The target is a PPOX class F420-dependent oxidoreductase from Saccharopolyspora rosea. The site of interest spans several beta strands and the loops and helices around them, and it mixes aromatic side chains with polar and charged ones.

Target sequence: MTARLSDRVAALLDSRVFATVATLQPGGAPHLSVVWIGRERCEVVFVVQRGSRKERNLRRDDRAAVLVYPAENPYSYVAVRGRCRLGSERAREIMDGLSLKYTGLRHAEFWPDAPDAHELVVVRLLPRHVHEIGLPPAG

Starting design, a 64-residue minibinder: SKYKWFVVIVDKKTKEQIIKFVPKEDIEEVLKEYGVKGFNVKKLGAKAIVKSKDNIIQVLKVEF

Structure prediction before any mutation:
Amino acid sequence: MTARLSDRVAALLDSRVFATVATLQPGGAPHLSVVWIGRERCEVVFVVQRGSRKERNLRRDDRAAVLVYPAENPYSYVAVRGRCRLGSERAREIMDGLSLKYTGLRHAEFWPDAPDAHELVVVRLLPRHVHEIGLPPAG
Amino acid sequence: SKYKWFVVIVDKKTKEQIIKFVPKEDIEEVLKEYGVKGFNVKKLGAKAIVKSKDNIIQVLKVEF
């Protein structure tokens, strides 16, 4: 039941956009935070710390949404809703790739005092619904 | 929770994007460099969008 990512949505997700991610707290209230994102095939990928609010929320309720928009035009946007899988596979590699994308530095160089790599949890959001407003054609 | 602050600057004409990561206390100085005066970081939550003559600027608290 994974929704398709159009070329223009994929291009936006691959760019250096900063995503707002929503997860569900106990009782159903949303928790919002800003994260770095990547994309692997049709999945949106981000990294959280073990024990974080996001990680605890997603372990209980795997529903999430991300909202992104181009830095040059905040009136165009994409909202992706879906369900998440959590794991530690390739966590350091993925975190380094995100750090290189956004800062030009591997994570340890960007943040020498960052938490140990064993504290990294990869979140893979499998899209169920993609809502887009005002995006230009990808090509 | 672990955070880092980012300032994302986009040139309105060229669409060139510059991403800076700075301590929270340096944000006002970075914004002054791009012609933004009077920005109050103490009132800043997780995100602000600021416009100047030549730029669209985002100030972001990024969670890790």
């Amino acid at each position: 039941m994974t929704a398709r990512l159009s070329d223009r949505v994929a291009a936006l997700l691959d760019s250096r956009v900063f995503a707002t991610v929503a997860t569900l707290q106990p009782g159903g209230a949303p928790h919002l935070s800003v994260v770095w994102i990547g994309r692997e095939r049709c999945e949106v990928v981000f990294v959280v710390q073990r024990g974080s609010r996001k990680e605890r929320n997603l372990r209980r309720d795997d529903r999430a949404a991300v909202l992104v928009y181009p830095a040059e035009n905040p009136y165009s946007y994409v909202a992706v809703r879906g369900r998440c899988r959590l794991g530690s596979e390739r966590a350091r590699e993925i975190m380094d790739g995100l750090s290189l994308k956004y800062t030009g530095l591997r994570h340890a160089e960007f943040w020498p005092d960052a938490p140990d790599a064993h504290e990294l949890v990869v979140v893979r959001l499998l899209p169920r619904h993609v809502h887009e407003i005002g995006l230009p054609p990808a090509g | 929770s672990k955070y880092k602050w980012f300032v994302v600057i986009v040139d309105k004409k060229t669409k060139e994007q510059i991403i800076k990561f700075v301590p929270k206390e340096d944000i006002e100085e970075v914004l002054k460099e791009y012609g933004v005066k009077g920005f109050n970081v103490k009132k800043l939550g997780a995100k602000a969008i600021v416009k100047s003559k030549d730029n669209i600027i985002q100030v972001l608290k990024v969670e890790f």

The binder faces the site with four strands. Each candidate is made from the best design so far, called the reference, and compared with it. All structures and binding changes are computed predictions, unconfirmed by measurement.

## Candidate 1: K4→V + F21→Q

Binder K4, on strand 1, rests against target F110 and W111, while F21, on strand 2, touches target T103, L105 and F110. The pair of mutations is predicted to weaken affinity, so the starting design remains the reference. V4 keeps both partners, but Q21 reaches only F110. Less coverage of this largely hydrophobic patch may be the cost, though either mutation could be responsible.

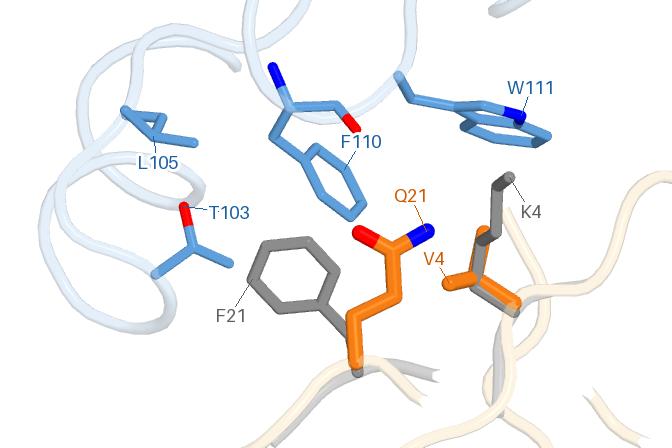
K4→V + F21→Q beside target T103, L105, F110 and W111, with old side chains gray, new ones orange and target residues blue. In every panel, a dashed line is a polar contact in that particular model; a bond that most other predictions lack is treated as absent in the text.

## Candidate 2: F21→H + K43→L

Binder F21 again starts from its contacts with target T103, L105 and F110, and loop residue K43 has no lasting contact with the target. With these mutations in place, the binder outperforms the reference in the prediction, and both carry forward. H21 touches only F110, L43 stays off the interface, and binder Q17 loses its hydrogen bonds to target R16. The contacts do not explain the gain.

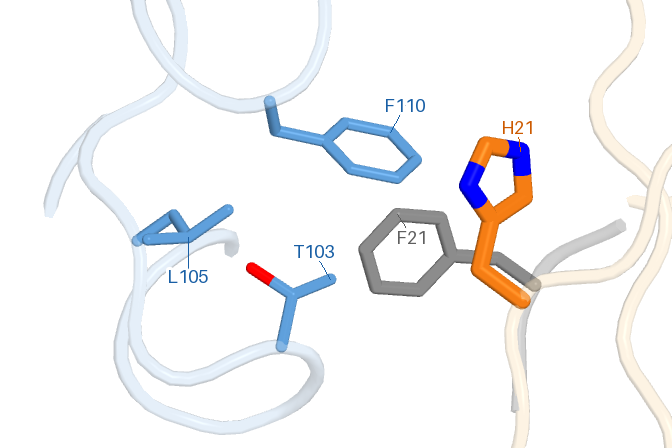
F21→H beside target T103, L105 and F110.

## Candidate 3: E63→Y

Binder E63, on strand 4, lies against target S33, pairs its backbone with V34 and forms a salt bridge with K54. The mutation is a predicted loss for binding and is dropped. Y63 keeps only the backbone hydrogen bond. Neutral tyrosine cannot complement the charge of the target lysine, which is the likely cost.

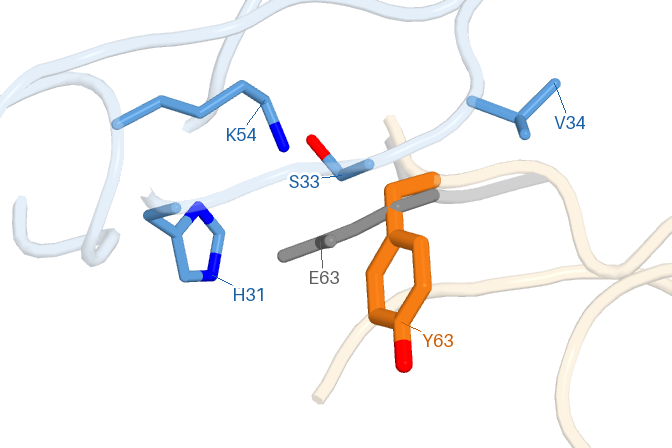
E63→Y beside target H31, S33, V34 and K54.

## Candidate 4: F6→L + H21→L

Binder F6, on strand 1, sits among target F18, W36, T103 and F110, and binder H21 also touches F110. Note that predicted affinity falls sharply, and the reference stands. The candidate cannot be placed reliably on the target, so there are no new contacts to read. Leucine may fill the aromatic cluster less well than F6 does, but the two mutations are not tested apart.

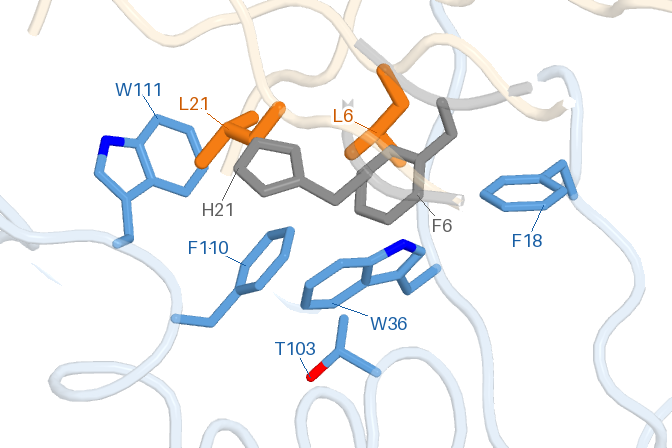
F6→L + H21→L with target F18, W36, T103, F110 and W111.

## Candidate 5: K13→E + E33→K

Binder K13 lies in a loop and E33 in helix 1, and neither holds a contact with the target. With both charges reversed, the binder is predicted to outperform the reference and takes its place. The new side chains also stay off the interface. Longer-range electrostatics or an effect on the binder's own fold could contribute, but no direct contact accounts for the result.

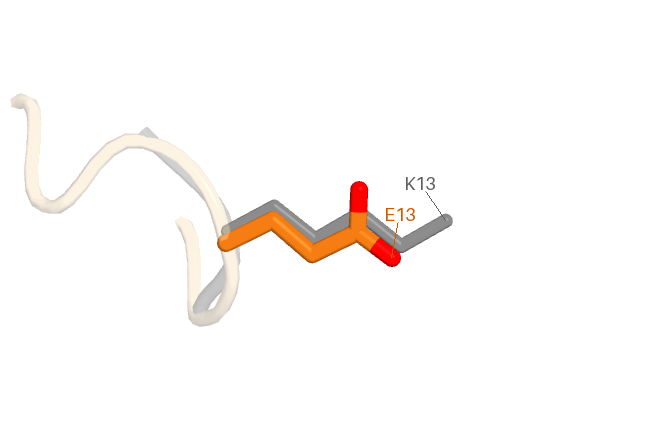
K13→E, with no target residue near enough to draw.

## Candidate 6: I56→V + L60→S

On binder strand 4, I56 grazes target A71 and E72, and L60 leans on target F18. The pair is a large computed loss for binding and is discarded. V56 meets E72 and S60 still touches F18, but binder Q58 loses its hydrogen bond to target Y69. Small, polar serine is probably a poor cover for a phenyl ring, although V56 may share the blame.

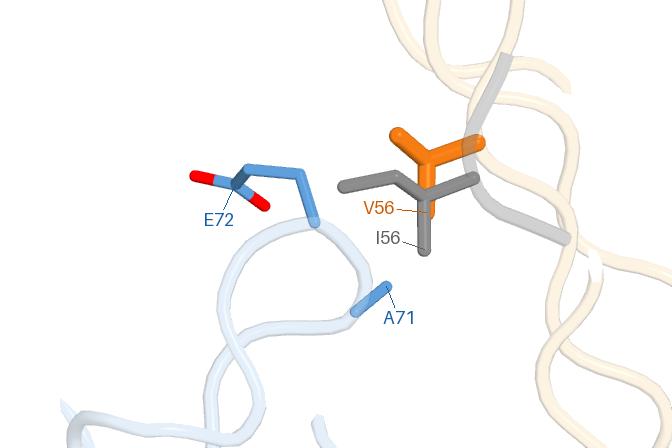
I56→V beside target A71 and E72.

## Candidate 7: K47→F + F64→L

Binder K47, on strand 3, hydrogen-bonds to target T20 and Y69 and lies along V34 and Y69. The binder's last residue, F64, contacts target W36, M95 and W111. These mutations greatly weaken predicted affinity, and neither is kept. F47 only brushes V34 and Y69. L64 keeps M95 and W111 and adds target P115 and a backbone hydrogen bond to K54, but leaves W36. Lost aromatic packing at 64, a poorly fitting ring at 47, or both could explain it.

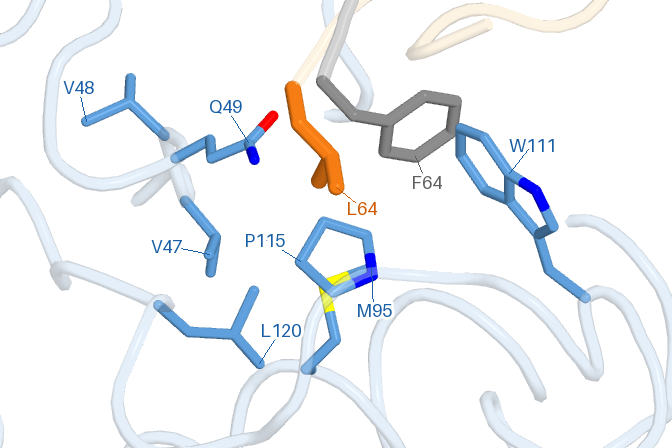
F64→L among target residues including Q49, M95, W111 and P115.

## Candidate 8: I19→Q + K47→T

Binder I19, on strand 2, covers target R16 and F18, while K47 reaches target T20, V34 and Y69. With both replaced, the modelled binder falls far short of the reference, which stays. Q19 retains only F18, and T47 scarcely reaches V34. A polar amide beside F18 and a shorter side chain at 47 plausibly bury less nonpolar surface, though their shares are unknown.

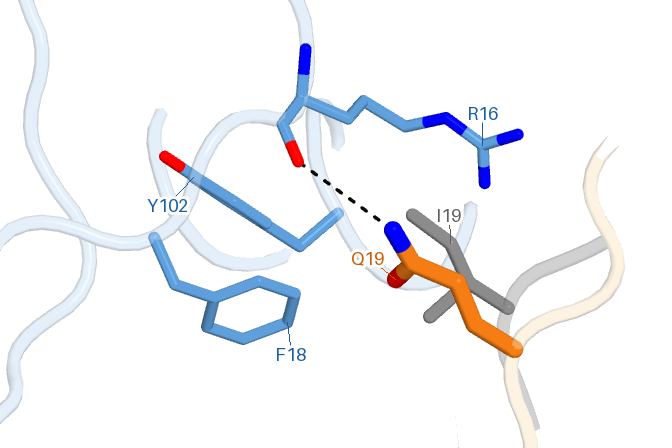
I19→Q beside target R16, F18 and Y102.

## Candidate 9: V10→I + E63→N

Binder V10, on strand 1, touches target A71 and E72, and E63 holds the salt bridge to target K54. The prediction is a large loss for binding, so neither mutation survives. I10 keeps the same partners, and N63 replaces the salt bridge with a hydrogen bond. Binder K47 and Q58 also lose hydrogen bonds to target T20 and Y69, respectively. The missing charge probably matters, and extra bulk at 10 may shift nearby strands.

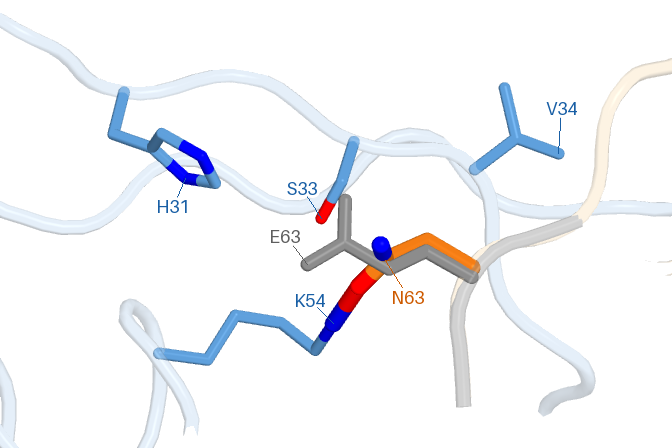
E63→N beside target H31, S33, V34 and K54.

## Candidate 10: S1→A + E63→W

The binder's first residue, S1, makes glancing contact with target W111, and E63 engages target S33, V34 and K54. Predicted affinity weakens, and the reference is unchanged. A1 sits much as serine did. W63 keeps S33 and the backbone bond to V34 but loses K54, which suggests that a large ring is no substitute for the charge pair.

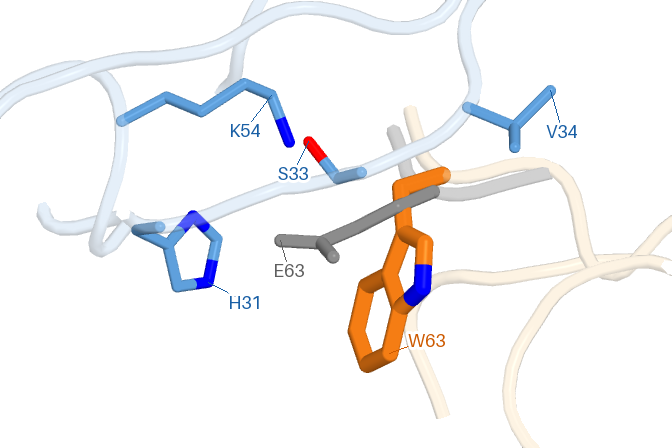
E63→W beside target H31, S33, V34 and K54.

## Candidate 11: Y3→L + E63→Y

Binder Y3, on strand 1, only skims target W111, and E63 again starts with target S33, V34 and K54. With this pair in place, the binder is predicted to underperform the reference by a wide margin and is set aside. L3 still skims W111, and Y63 keeps only the backbone bond. The lost salt bridge is again a likely cause. The drop exceeds that for E63→Y alone, which may implicate Y3→L, although the reference has changed in between.

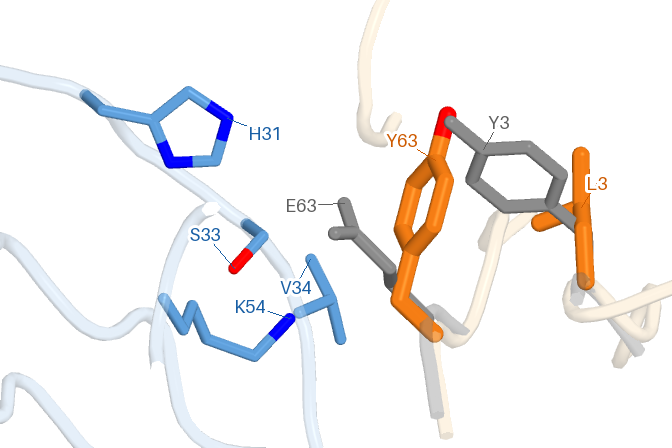
Y3→L + E63→Y with target H31, S33, V34 and K54.

## Candidate 12: Q17→W + V62→I

Binder Q17, on strand 2, lightly touches target R16 and A71, while V62, on strand 4, nestles against target F18, V34 and V35. Together the mutations are a heavy loss for computed binding and are dropped. W17 spreads over target R16, V17, P70, A71 and E72 and hydrogen-bonds to E72, while I62 keeps the valine's partners. Elsewhere, binder K47 loses its bond to target T20, and binder I49 leaves target P74. Added bulk at either position may unseat the sheet despite the new contacts.

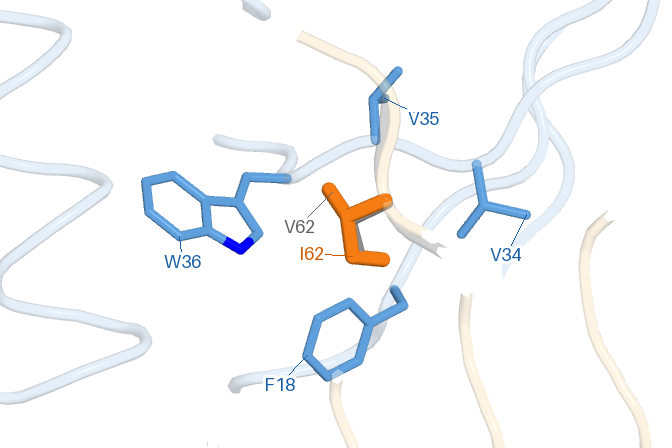
V62→I beside target F18, V34, V35 and W36.

## Candidate 13: K47→L

Binder K47, with its hydrogen bonds to target T20 and Y69 and its contact with V34, now changes alone. The mutation leaves predicted affinity about as it is, and the reference keeps lysine. L47 makes only faint contact with those residues, so the hydrogen bonds appear dispensable. The losses in candidates 7 and 8 may therefore stem from the accompanying mutations, or from the particular shapes of phenylalanine and threonine.

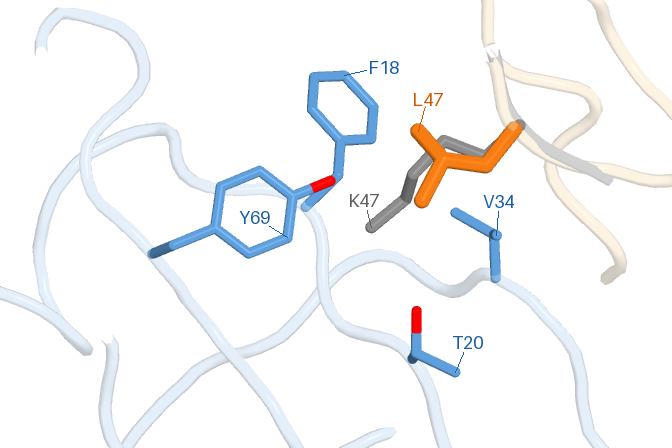
K47→L beside target F18, T20, V34 and Y69.

## Candidate 14: V8→I

Binder V8, on strand 1, sits against target F18. With isoleucine in place, the modelled binder trails the reference badly, and valine stays. I8 still touches F18, but binder K47 loses hold of target T20 and V34. Since weakening those contacts costs little in candidate 13, their loss here is probably a symptom: one extra carbon at a snug spot may change how the sheet sits.

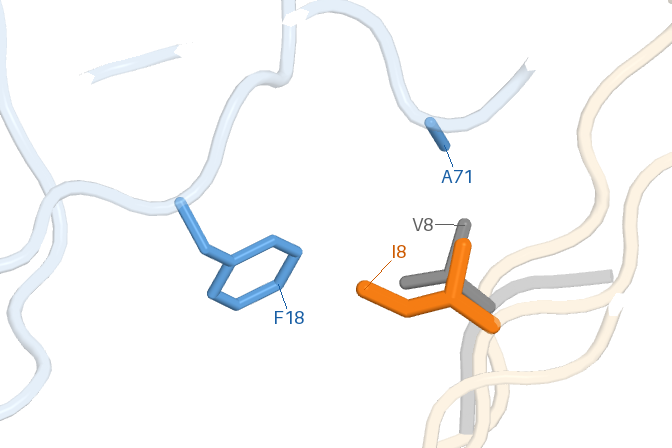
V8→I beside target F18 and A71.

## Candidate 15: I56→E

Binder I56 is in marginal contact with target A71 and E72. The mutation is an expected loss for binding and is not retained. E56 finds no stable partner, and the contacts of binder K47 with target T20 and binder I49 with target P74 disappear. Repulsion between the new carboxylate and target E72 is a reasonable explanation.

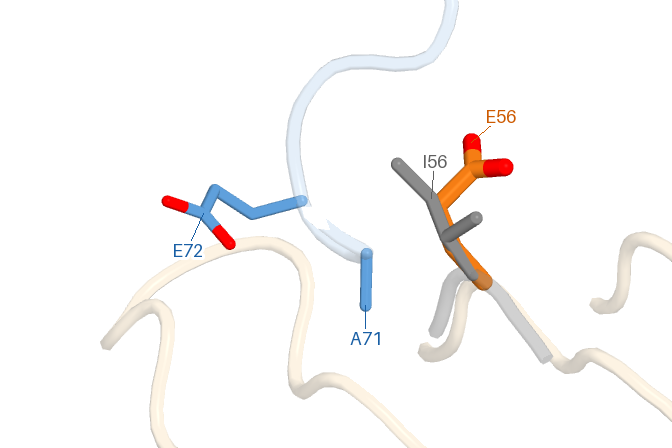
I56→E beside target A71 and E72.

## Candidate 16: K51→F

Binder K51, on strand 3, just reaches target Y75. The mutation improves predicted affinity and joins the reference. F51 lies against both P74 and Y75 of the target. Proline and tyrosine rings are good partners for an aromatic side chain, so fuller packing on this loop likely explains the gain.

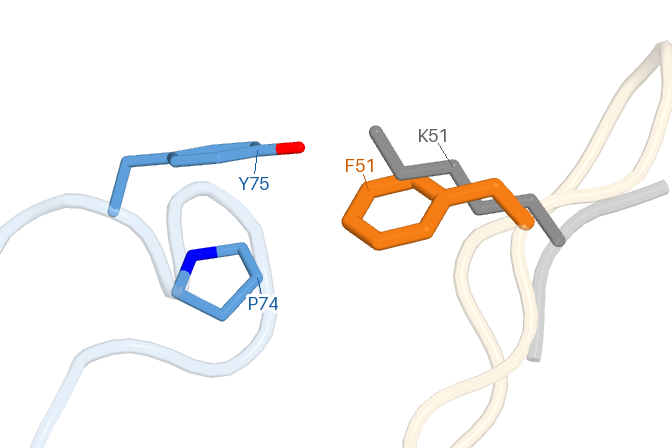
K51→F beside target P74 and Y75.

## What this target wants

The best design is candidate 16, which carries K13→E + F21→H + E33→K + K43→L + K51→F. It is predicted to bind far better than the starting design, and its interface is modelled with confidence.

Final sequence: SKYKWFVVIVDKETKEQIIKHVPKEDIEEVLKKYGVKGFNVKLLGAKAIVFSKDNIIQVLKVEF

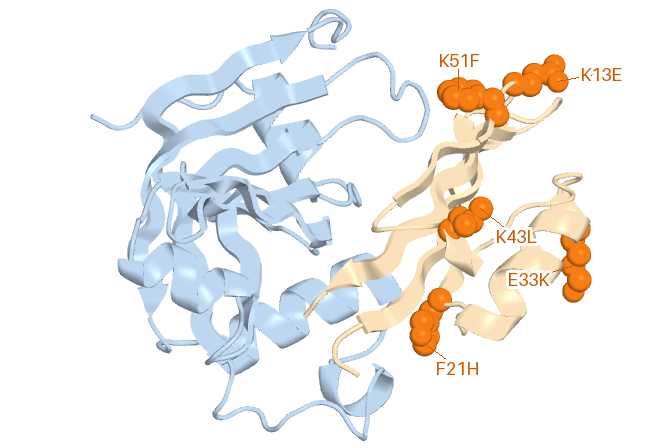
The final complex, with the target pale blue, the binder pale orange and side chains that differ from the start as orange spheres.

The predictions favor a closely fitted hydrophobic face around target F18, supplied by binder F6, V8, I19, L60 and V62, with binder F6 and F64 presenting rings to target W36. Valine is preferred to isoleucine at position 8. Candidates that remove these rings, make 19 or 60 polar, or enlarge 62 also fare much worse, though each carries a second mutation.

At binder position 63, the predictions favor glutamate, which adds a salt bridge with target K54 to the backbone pairing with V34. Every candidate with a neutral residue there loses ground. They also favor phenylalanine at 51, against target P74 and Y75, and a nonpolar residue over an acid at 56, beside target E72.

Binder position 47 accepts lysine or leucine. H21 and the mutations at 13, 33 and 43 arrive in favorable pairs, with no individual role established. The changes to avoid are those that crowd the face over target F18, make it more polar, or give up the charge pair with target K54.